The target was peptidoglycan-associated lipoprotein from Pseudomonadota.

Target sequence: MRTIKALAAMAMMLVIAACSSNQQEQAAGASTTVTPGSVADFRQNVGDRVFFDTDMSNIREDGRQTLTRQAEWLKKYTNYQITIAGHCDERGTREYNLALGERRANAAKQYLVAQGIPAQRIQTISYGKERPDPVGSDEAAWARNRRAVTELQ

Starting minibinder sequence: FLAEVRRLMPRLRRAGSEEELRAIFKQLMNAIFDFFEEYAPKSPAAKRLADSLVEQIERAFEEQLRRLQ

Backbone model:
């Protein structure tokens, strides 16, 4: 009853059979409650962003893996228009980062097109350094800001 | 590379509209990015050259933007 749901670990010991030996239908439900083909499905199960090295706009291997998954998903769910938003970390001028962000967005677009997504489904935009996520002035924050984000419309 | 920068830099400095100025700036930056990415990130001389050119291009952009206002 409530004590069986004791907070101790709804999942962990039936994970070892002693945490919610009754299975983790609640804790695991997040991924099973996501509707296939939804924006949440895309963000959670595919990945909506790829990352870049400083001053670079080439797609890294981890980014190629993510974009390949995006392309497979987008071929399955054809009703979305796509905007790829390019972003930079805070370093450098606004105009420099606008240009770099555009180049990053275009690189991701070109990869999706090469994977079979029609070019007319994909628009690009650059926010340069104007939309930080996260805010911060250390390498951890900067690495997260060097990104191209696939946005479903 | 250097020939493209030499061709575009005077056009940047004499661009007659903000729209033209930004278009030429983007062409210059794309040439810089192509150069930087084509050379290994471990070429300090290439990086110093690209950084120096970026500074020059940005200065010229700001000067011409100011003239157009």
């Amino acid at each position: 009853m409530r004590t069986i749901k004791a907070l101790a670990a709804m999942a962990m010991m039936l994970v070892i059979a002693a945490c919610s030996s009754n299975q983790q239908e609640q804790a695991a439900g997040a991924s099973t409650t996501v509707t296939p083909g939804s924006v949440a499905d895309f963000r959670q199960n595919v990945g909506d962003r790829v990352f870049f090295d400083t001053d670079m706009s080439n797609i890294r291997e981890d980014g190629r893996q993510t974009l390949t998954r995006q392309a497979e998903w987008l071929k399955k769910y054809t009703n979305y228009q796509i905007t790829i938003a390019g972003h930079c970390d805070e370093r450098g001028t606004r105009e420099y980062n606008l240009a770099l962000g555009e180049r990053r967005a275009n690189a991701a677009k070109q990869y999706l097109v090469a994977q079979g997504i029609p070019a007319q489904r994909i628009q690009t935009i650059s926010y340069g350094k104007e939309r930080p996520d996260p805010v911060g002035s250390d390498e951890a924050a900067w690495a997260r800001n060097r990104r191209a984000v696939t946005e479903l419309q | 590379f250097l020939a493209e920068v030499r061709r575009l830099m005077p056009r940047l400095r004499r661009a007659g509209s903000e729209e033209e100025l930004r278009a030429i700036f983007k062409q210059l930056m794309n040439a810089i990015f192509d150069f930087f990415e084509e050379y290994a990130p471990k070429s300090p001389a290439a990086k110093r050259l690209a950084d120096s050119l970026v500074e020059q291009i940005e200065r010229a952009f700001e000067e011409q933007l100011r003239r157009l206002q």

All structures and binding changes described here were computed predictions, not experimental observations.

## Round 1: F33Y/F36L

In the starting design, the first reference, binder F33 lay against target Y96, A99, L100 and R103, and binder F36 against target D55 and M56. Were the binder to take on F33Y/F36L, the predicted result would be a large loss of binding. No reliable complex emerged. The added hydroxyl may have suited the largely nonpolar patch poorly, although F36L could also have contributed.

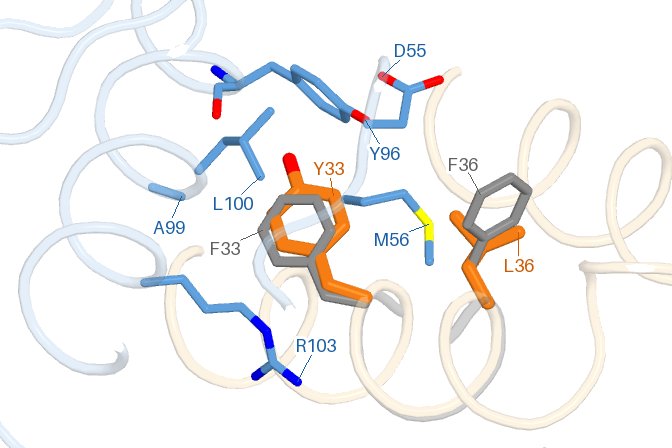
F33Y/F36L overlaid on the reference pose near target D55, M56, Y96, A99, L100 and R103, with old side chains gray, new ones orange and target residues blue. Each close-up shows one of several predicted models, with close polar atoms joined by dashes; the text counts only contacts that most of the models share.

## Round 2: K26R/E58P

Binder K26 formed a salt bridge with target E102, and binder E58 hydrogen-bonded to target T93. As a result of K26R/E58P, much of the predicted affinity was lost, and the binder's placement became uncertain. Arginine preserved the charge, so suspicion fell on proline, which lacks a backbone amide hydrogen and could have disrupted helix 3.

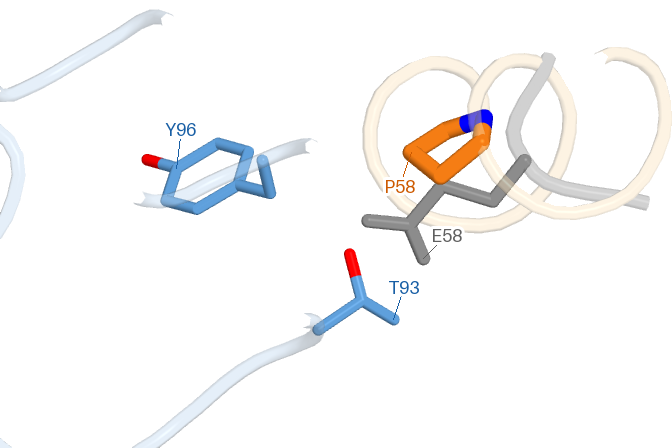
E58P near target T93 and Y96.

## Round 3: D34S/E37D

Binder D34 and E37 each formed a salt bridge with target R103, and E37 also touched target M56 and hydrogen-bonded to S57. When D34S/E37D was applied, modelled binding persisted essentially unchanged, and the reference stood.

S34 hydrogen-bonded to R103, while D37 kept its salt bridge and S57 bonds, leaving M56 and reaching the target's N58 backbone. Elsewhere, binder P41 met M56 and K47 paired with D55, but N30 lost its bond to R103 and F36 its contact with M56. Gains and losses apparently balanced.

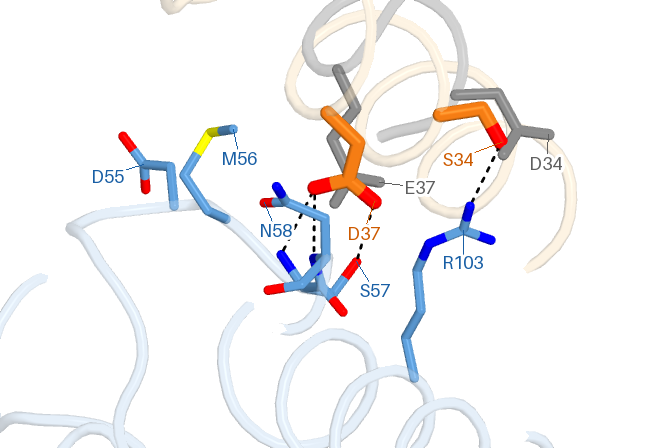
D34S/E37D near target M56, S57, N58 and R103.

## Round 4: F25Y/E58D

Binder F25 rested against target E95 and Y96, while binder E58 bonded to T93. With F25Y/E58D, predicted affinity went up, and this variant became the reference.

Y25 retained the ring contacts and added a hydrogen bond to the Y96 backbone. The shorter D58 still touched T93 but no longer bonded to it. Adding a polar anchor without sacrificing packing was a plausible benefit, though neither mutation was tested alone.

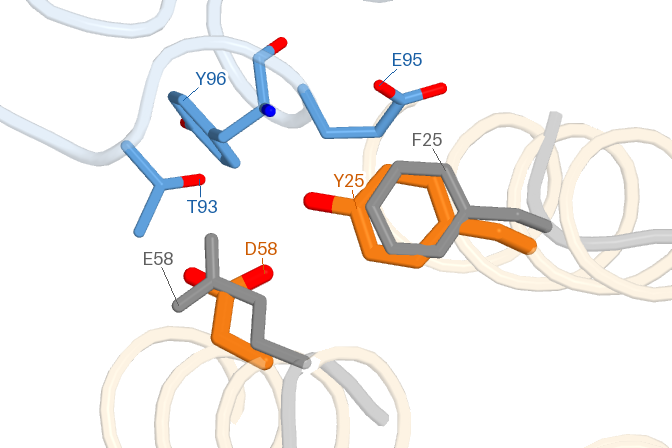
F25Y/E58D near target T93, E95 and Y96.

## Round 5: R22M/F33M

Binder R22 made a salt bridge with target E95, and binder F33 covered the patch around L100. R22M/F33M was judged probably far looser than the reference, with no dependable binding geometry. Methionine could neither pair with a carboxylate nor reproduce a flat, rigid ring, and either deficit might have mattered.

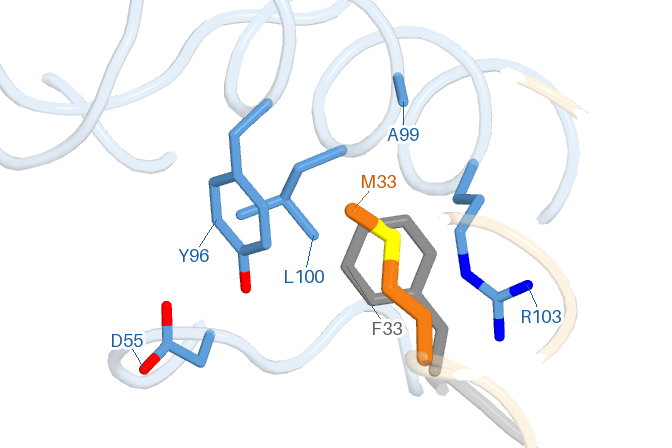
F33M near target Y96, A99, L100 and R103.

## Round 6: M29Q/N30E

Binder M29 contacted target Y96 and A99, while binder N30 now only grazed R103. Were M29Q/N30E adopted, the expected result would be a severe loss of binding. The complex could not be modelled with confidence. Glutamine may have been too polar for methionine's place, and E30, though potentially attractive to R103, added negative charge near the binder's own D34.

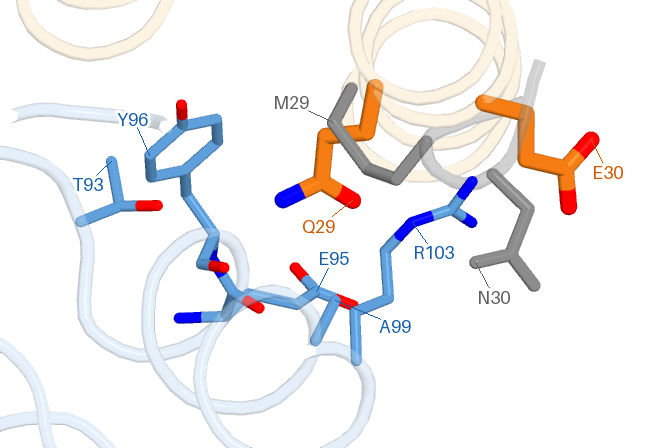
M29Q/N30E near target Y96, A99 and R103.

## Round 7: N30Q/A31P

Binder N30 brushed target R103, and its neighbor A31 had no lasting target contact. As a result of N30Q/A31P, predicted affinity was gained, and both mutations were carried forward.

Q30 hydrogen-bonded to R103, while P31 made no stable contact. Binder E37 reached the N58 backbone and P41 met M56, whereas M29 left A99 and F36 left M56. The longer amide may have helped, or proline may have adjusted helix 2 favorably despite its usual cost to helices.

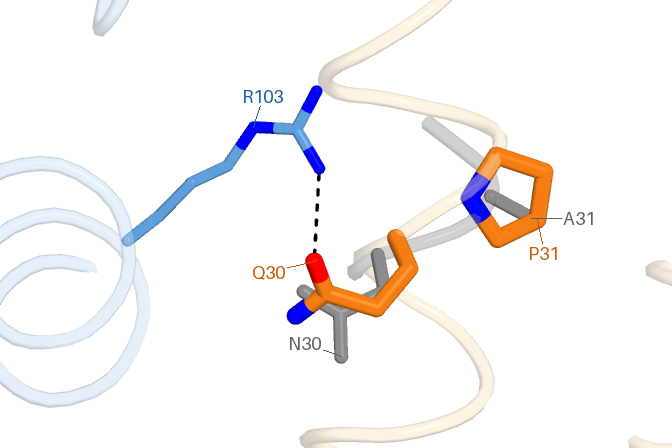
N30Q/A31P near target R103.

## Round 8: E37A/V54I

Binder E37 engaged the target's M56–N58 loop and R103, and binder V54 touched target Y96. When E37A/V54I was applied, modelled binding weakened greatly, leaving no trustworthy pose. Alanine removed the carboxylate that linked loop and arginine, a likely cause, although the bulkier isoleucine might also have crowded Y96.

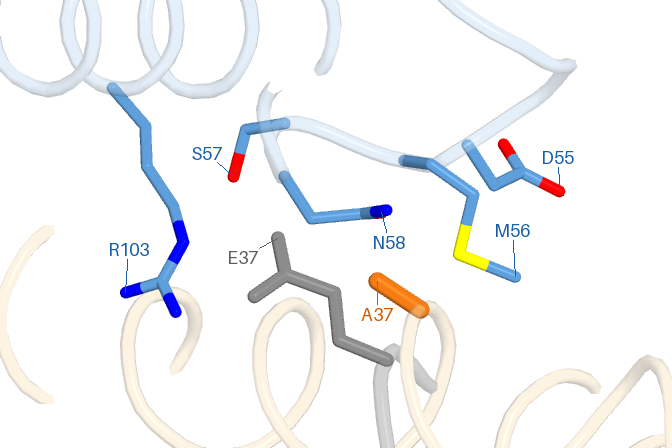
E37A overlaid on the reference pose near target M56, S57, N58 and R103.

## Round 9: K47P/F61Y

In helix 3, binder K47 made marginal contact with target D55, and F61 leaned on target E95. With K47P/F61Y, predicted affinity was sharply down.

Y61 kept the contact and added a hydrogen bond to E95, but P47 had no persistent partner and binder P41 lost M56. Proline may have disturbed the nearby fold; the added bond was not enough to compensate.

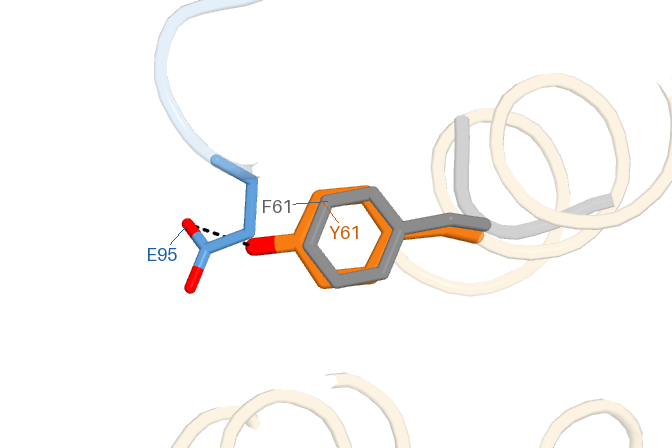
F61Y near target E95.

## Round 10: R22N/F33I

Binder R22 paired with target E95, and binder F33 lay across Y96, A99, L100 and R103. R22N/F33I came out as probably much looser than the reference, and its docking was unresolved. Asparagine lacked arginine's reach and charge, and branched isoleucine presumably fitted the ring's site poorly. As in round 5, the effects could not be separated.

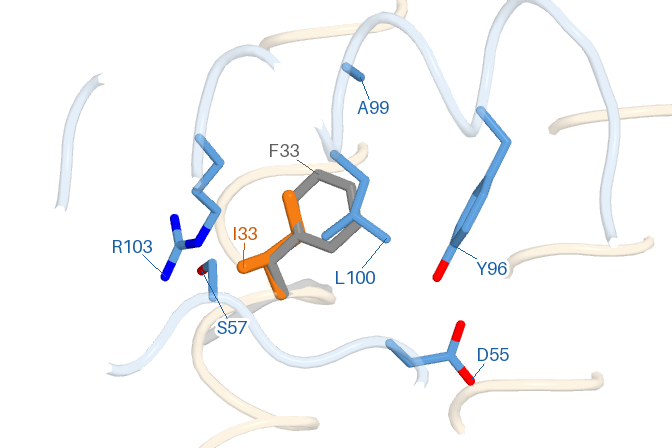
F33I overlaid on the reference pose near target Y96, A99, L100 and R103.

## Round 11: K26A/E37L

Binder K26 formed a salt bridge with target E102, while binder E37 bonded to S57, N58 and R103. Were the binder given K26A/E37L, the computed result would be a major loss of binding. No convincing arrangement was found. Both charge pairs were removed, and leucine, though similar to glutamate in size, could not accept the loop's hydrogen bonds.

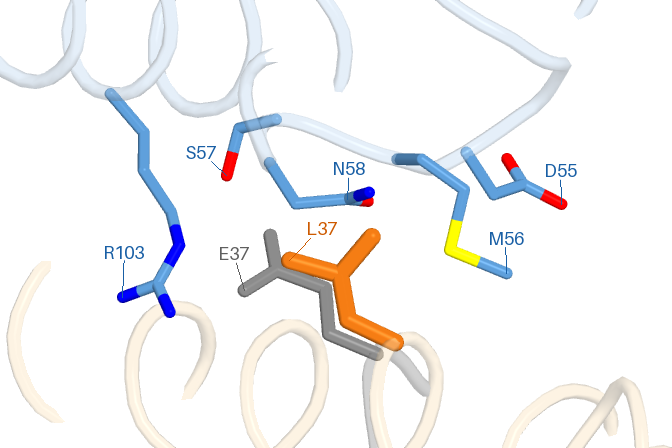
E37L overlaid on the reference pose near target S57, N58 and R103.

## Round 12: Q30S/F61W

Binder Q30 hydrogen-bonded to target R103, and binder F61 touched E95. As a result of Q30S/F61W, a great deal of predicted affinity was lost. S30 only skimmed R103, probably being too short to bond well. W61 still lay against E95, its larger ring finding no further partner.

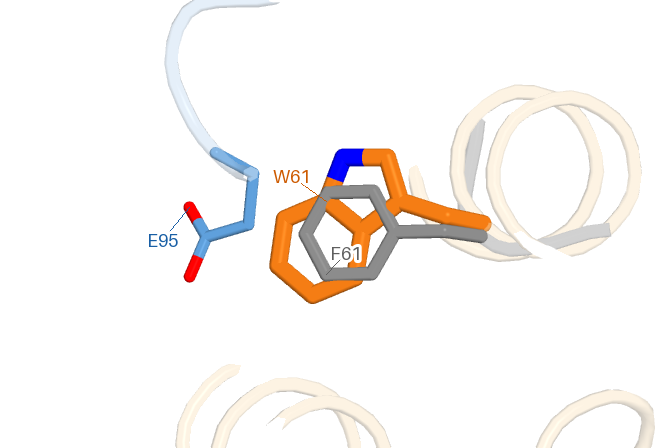
F61W near target E95.

## Round 13: Y25N/D34Q

Binder Y25 contacted target E95 and bonded to the Y96 backbone, while binder D34 paired with R103. When Y25N/D34Q was applied, expected binding weakened drastically, and no pose was credible. Because position 34 had given up its charge without net harm in round 3, losing tyrosine's ring and reach seemed the likelier cause.

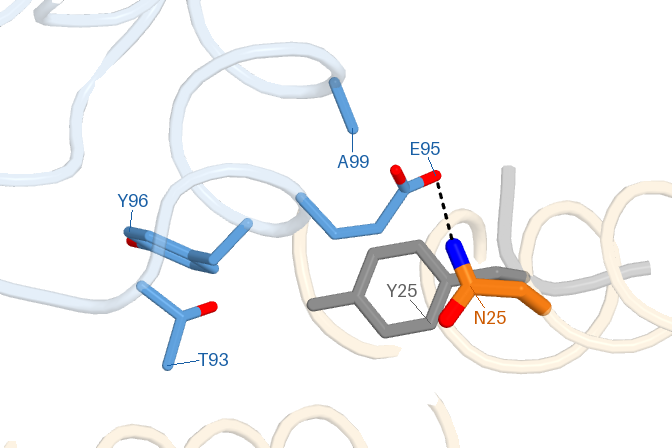
Y25N near target E95 and Y96.

## Round 14: F36Y/D58E

Binder F36 sat against target D55, and binder D58 against T93. For F36Y/D58E, computed affinity was far down. Y36 merely kept the D55 contact, and E58 recovered the hydrogen bond to T93. These contacts did not explain the decline, although aspartate at 58 had also been in the favored design in round 4.

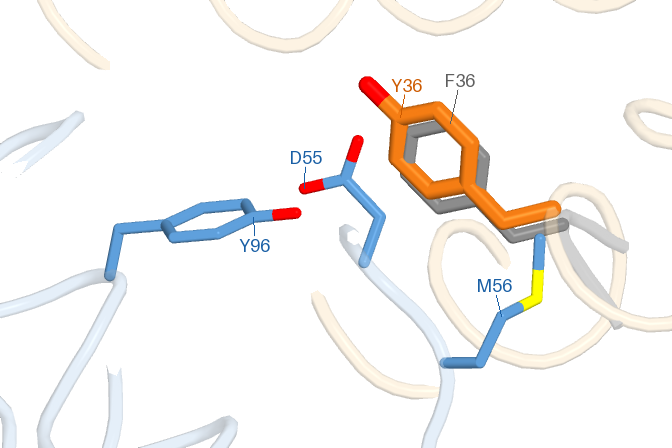
F36Y near target D55, M56 and Y96.

## Round 15: M29P/F33M

Binder M29 touched target Y96, beside the patch covered by binder F33. M29P/F33M was predicted to be far looser than the reference, with no well-defined complex. Another proline so close to P31 could have deformed helix 2, compounding the loss of the aromatic ring.

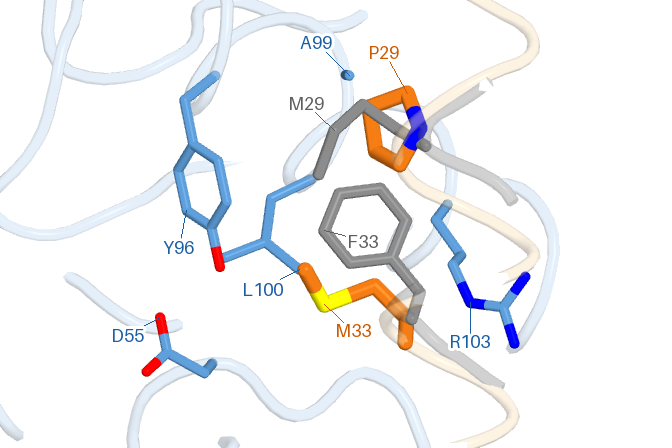
M29P/F33M overlaid on the reference pose near target Y96, A99, L100 and R103.

## Round 16: F33L/F36L

Binder F33 contacted target Y96, A99, L100 and R103, and binder F36 contacted D55. Were the binder to carry F33L/F36L, the predicted result would be a loss of binding, milder than with the other replacements of F33.

L33 kept its partners except A99, which binder M29 picked up, and Q30 settled against R103. L36 only grazed D55, M56 and Y96. Leucine seemed to preserve the nonpolar character while filling these sites less completely.

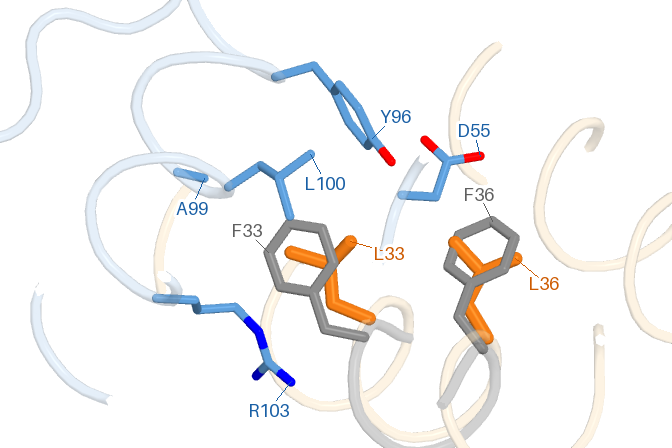
F33L/F36L near target D55, Y96, A99, L100 and R103.

## Round 17: A40N/F61L

Binder A40 lightly touched target M56, and binder F61 rested on E95. As a result of A40N/F61L, modelled affinity fell steeply. N40 met M56 more fully and L61 still touched E95, so the contacts offered no clear explanation.

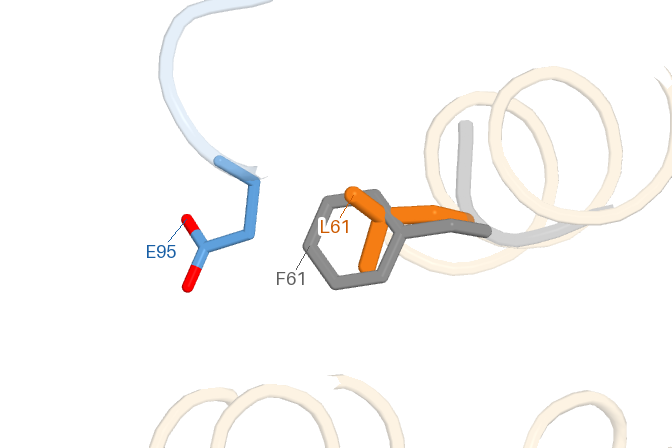
F61L near target E95.

## Round 18: Q30N/F36R

Binder Q30 hydrogen-bonded to target R103, and binder F36 lay against the acidic D55. When Q30N/F36R was applied, predicted binding strengthened, and the variant became the reference.

R36 formed a salt bridge with D55, touched M56 and hydrogen-bonded to Y96. The restored N30 bonded to R103, including through the backbone, while E37 lost its N58 bond. Arginine plausibly supplied the complementary charge that phenylalanine, leucine and tyrosine lacked, although its contribution was not isolated.

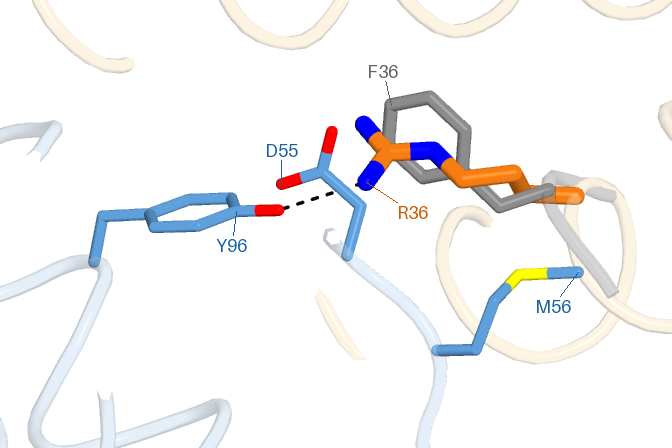
F36R near target D55, M56 and Y96.

## What the predictions favored

The round 18 design was the best overall. It differed from the start by F25Y/A31P/F36R/E58D and was predicted to bind far better, through a confidently modelled interface.

Final sequence: FLAEVRRLMPRLRRAGSEEELRAIYKQLMNPIFDFREEYAPKSPAAKRLADSLVEQIDRAFEEQLRRLQ

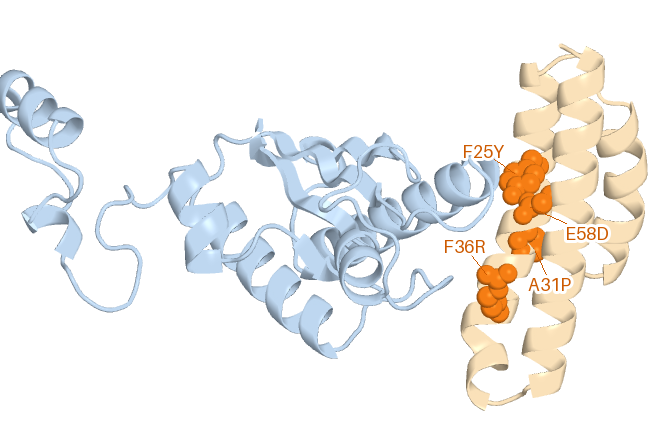
The final complex, with the target pale blue, the binder pale orange and side chains that differ from the start as orange spheres.

The predictions favored a nonpolar center on the binder's helix 2: phenylalanine at 33 against target Y96, A99, L100 and R103, methionine at 29 against Y96, and tyrosine at 25 bonding to the Y96 backbone. Around it they favored complementary polar groups: arginines at 22 and 36 for target E95 and D55, a carboxylate at 37 for S57 and R103, and an amide at 30 with aspartate, or possibly serine, at 34 for R103. Binder P41 met M56, while V54, D58 and F61 on helix 3 rested against Y96, T93 and E95, respectively.

Since mutations came in pairs, individual preferences remained inferences. The predictions argued against replacing F33 or F61, shrinking Y25, making position 37 nonpolar, or introducing proline at the contact positions 29, 47 and 58, although it was accepted at 31, which had no steady target contact. An extra hydrogen bond to E95 or T93 was not enough on its own to make a design better.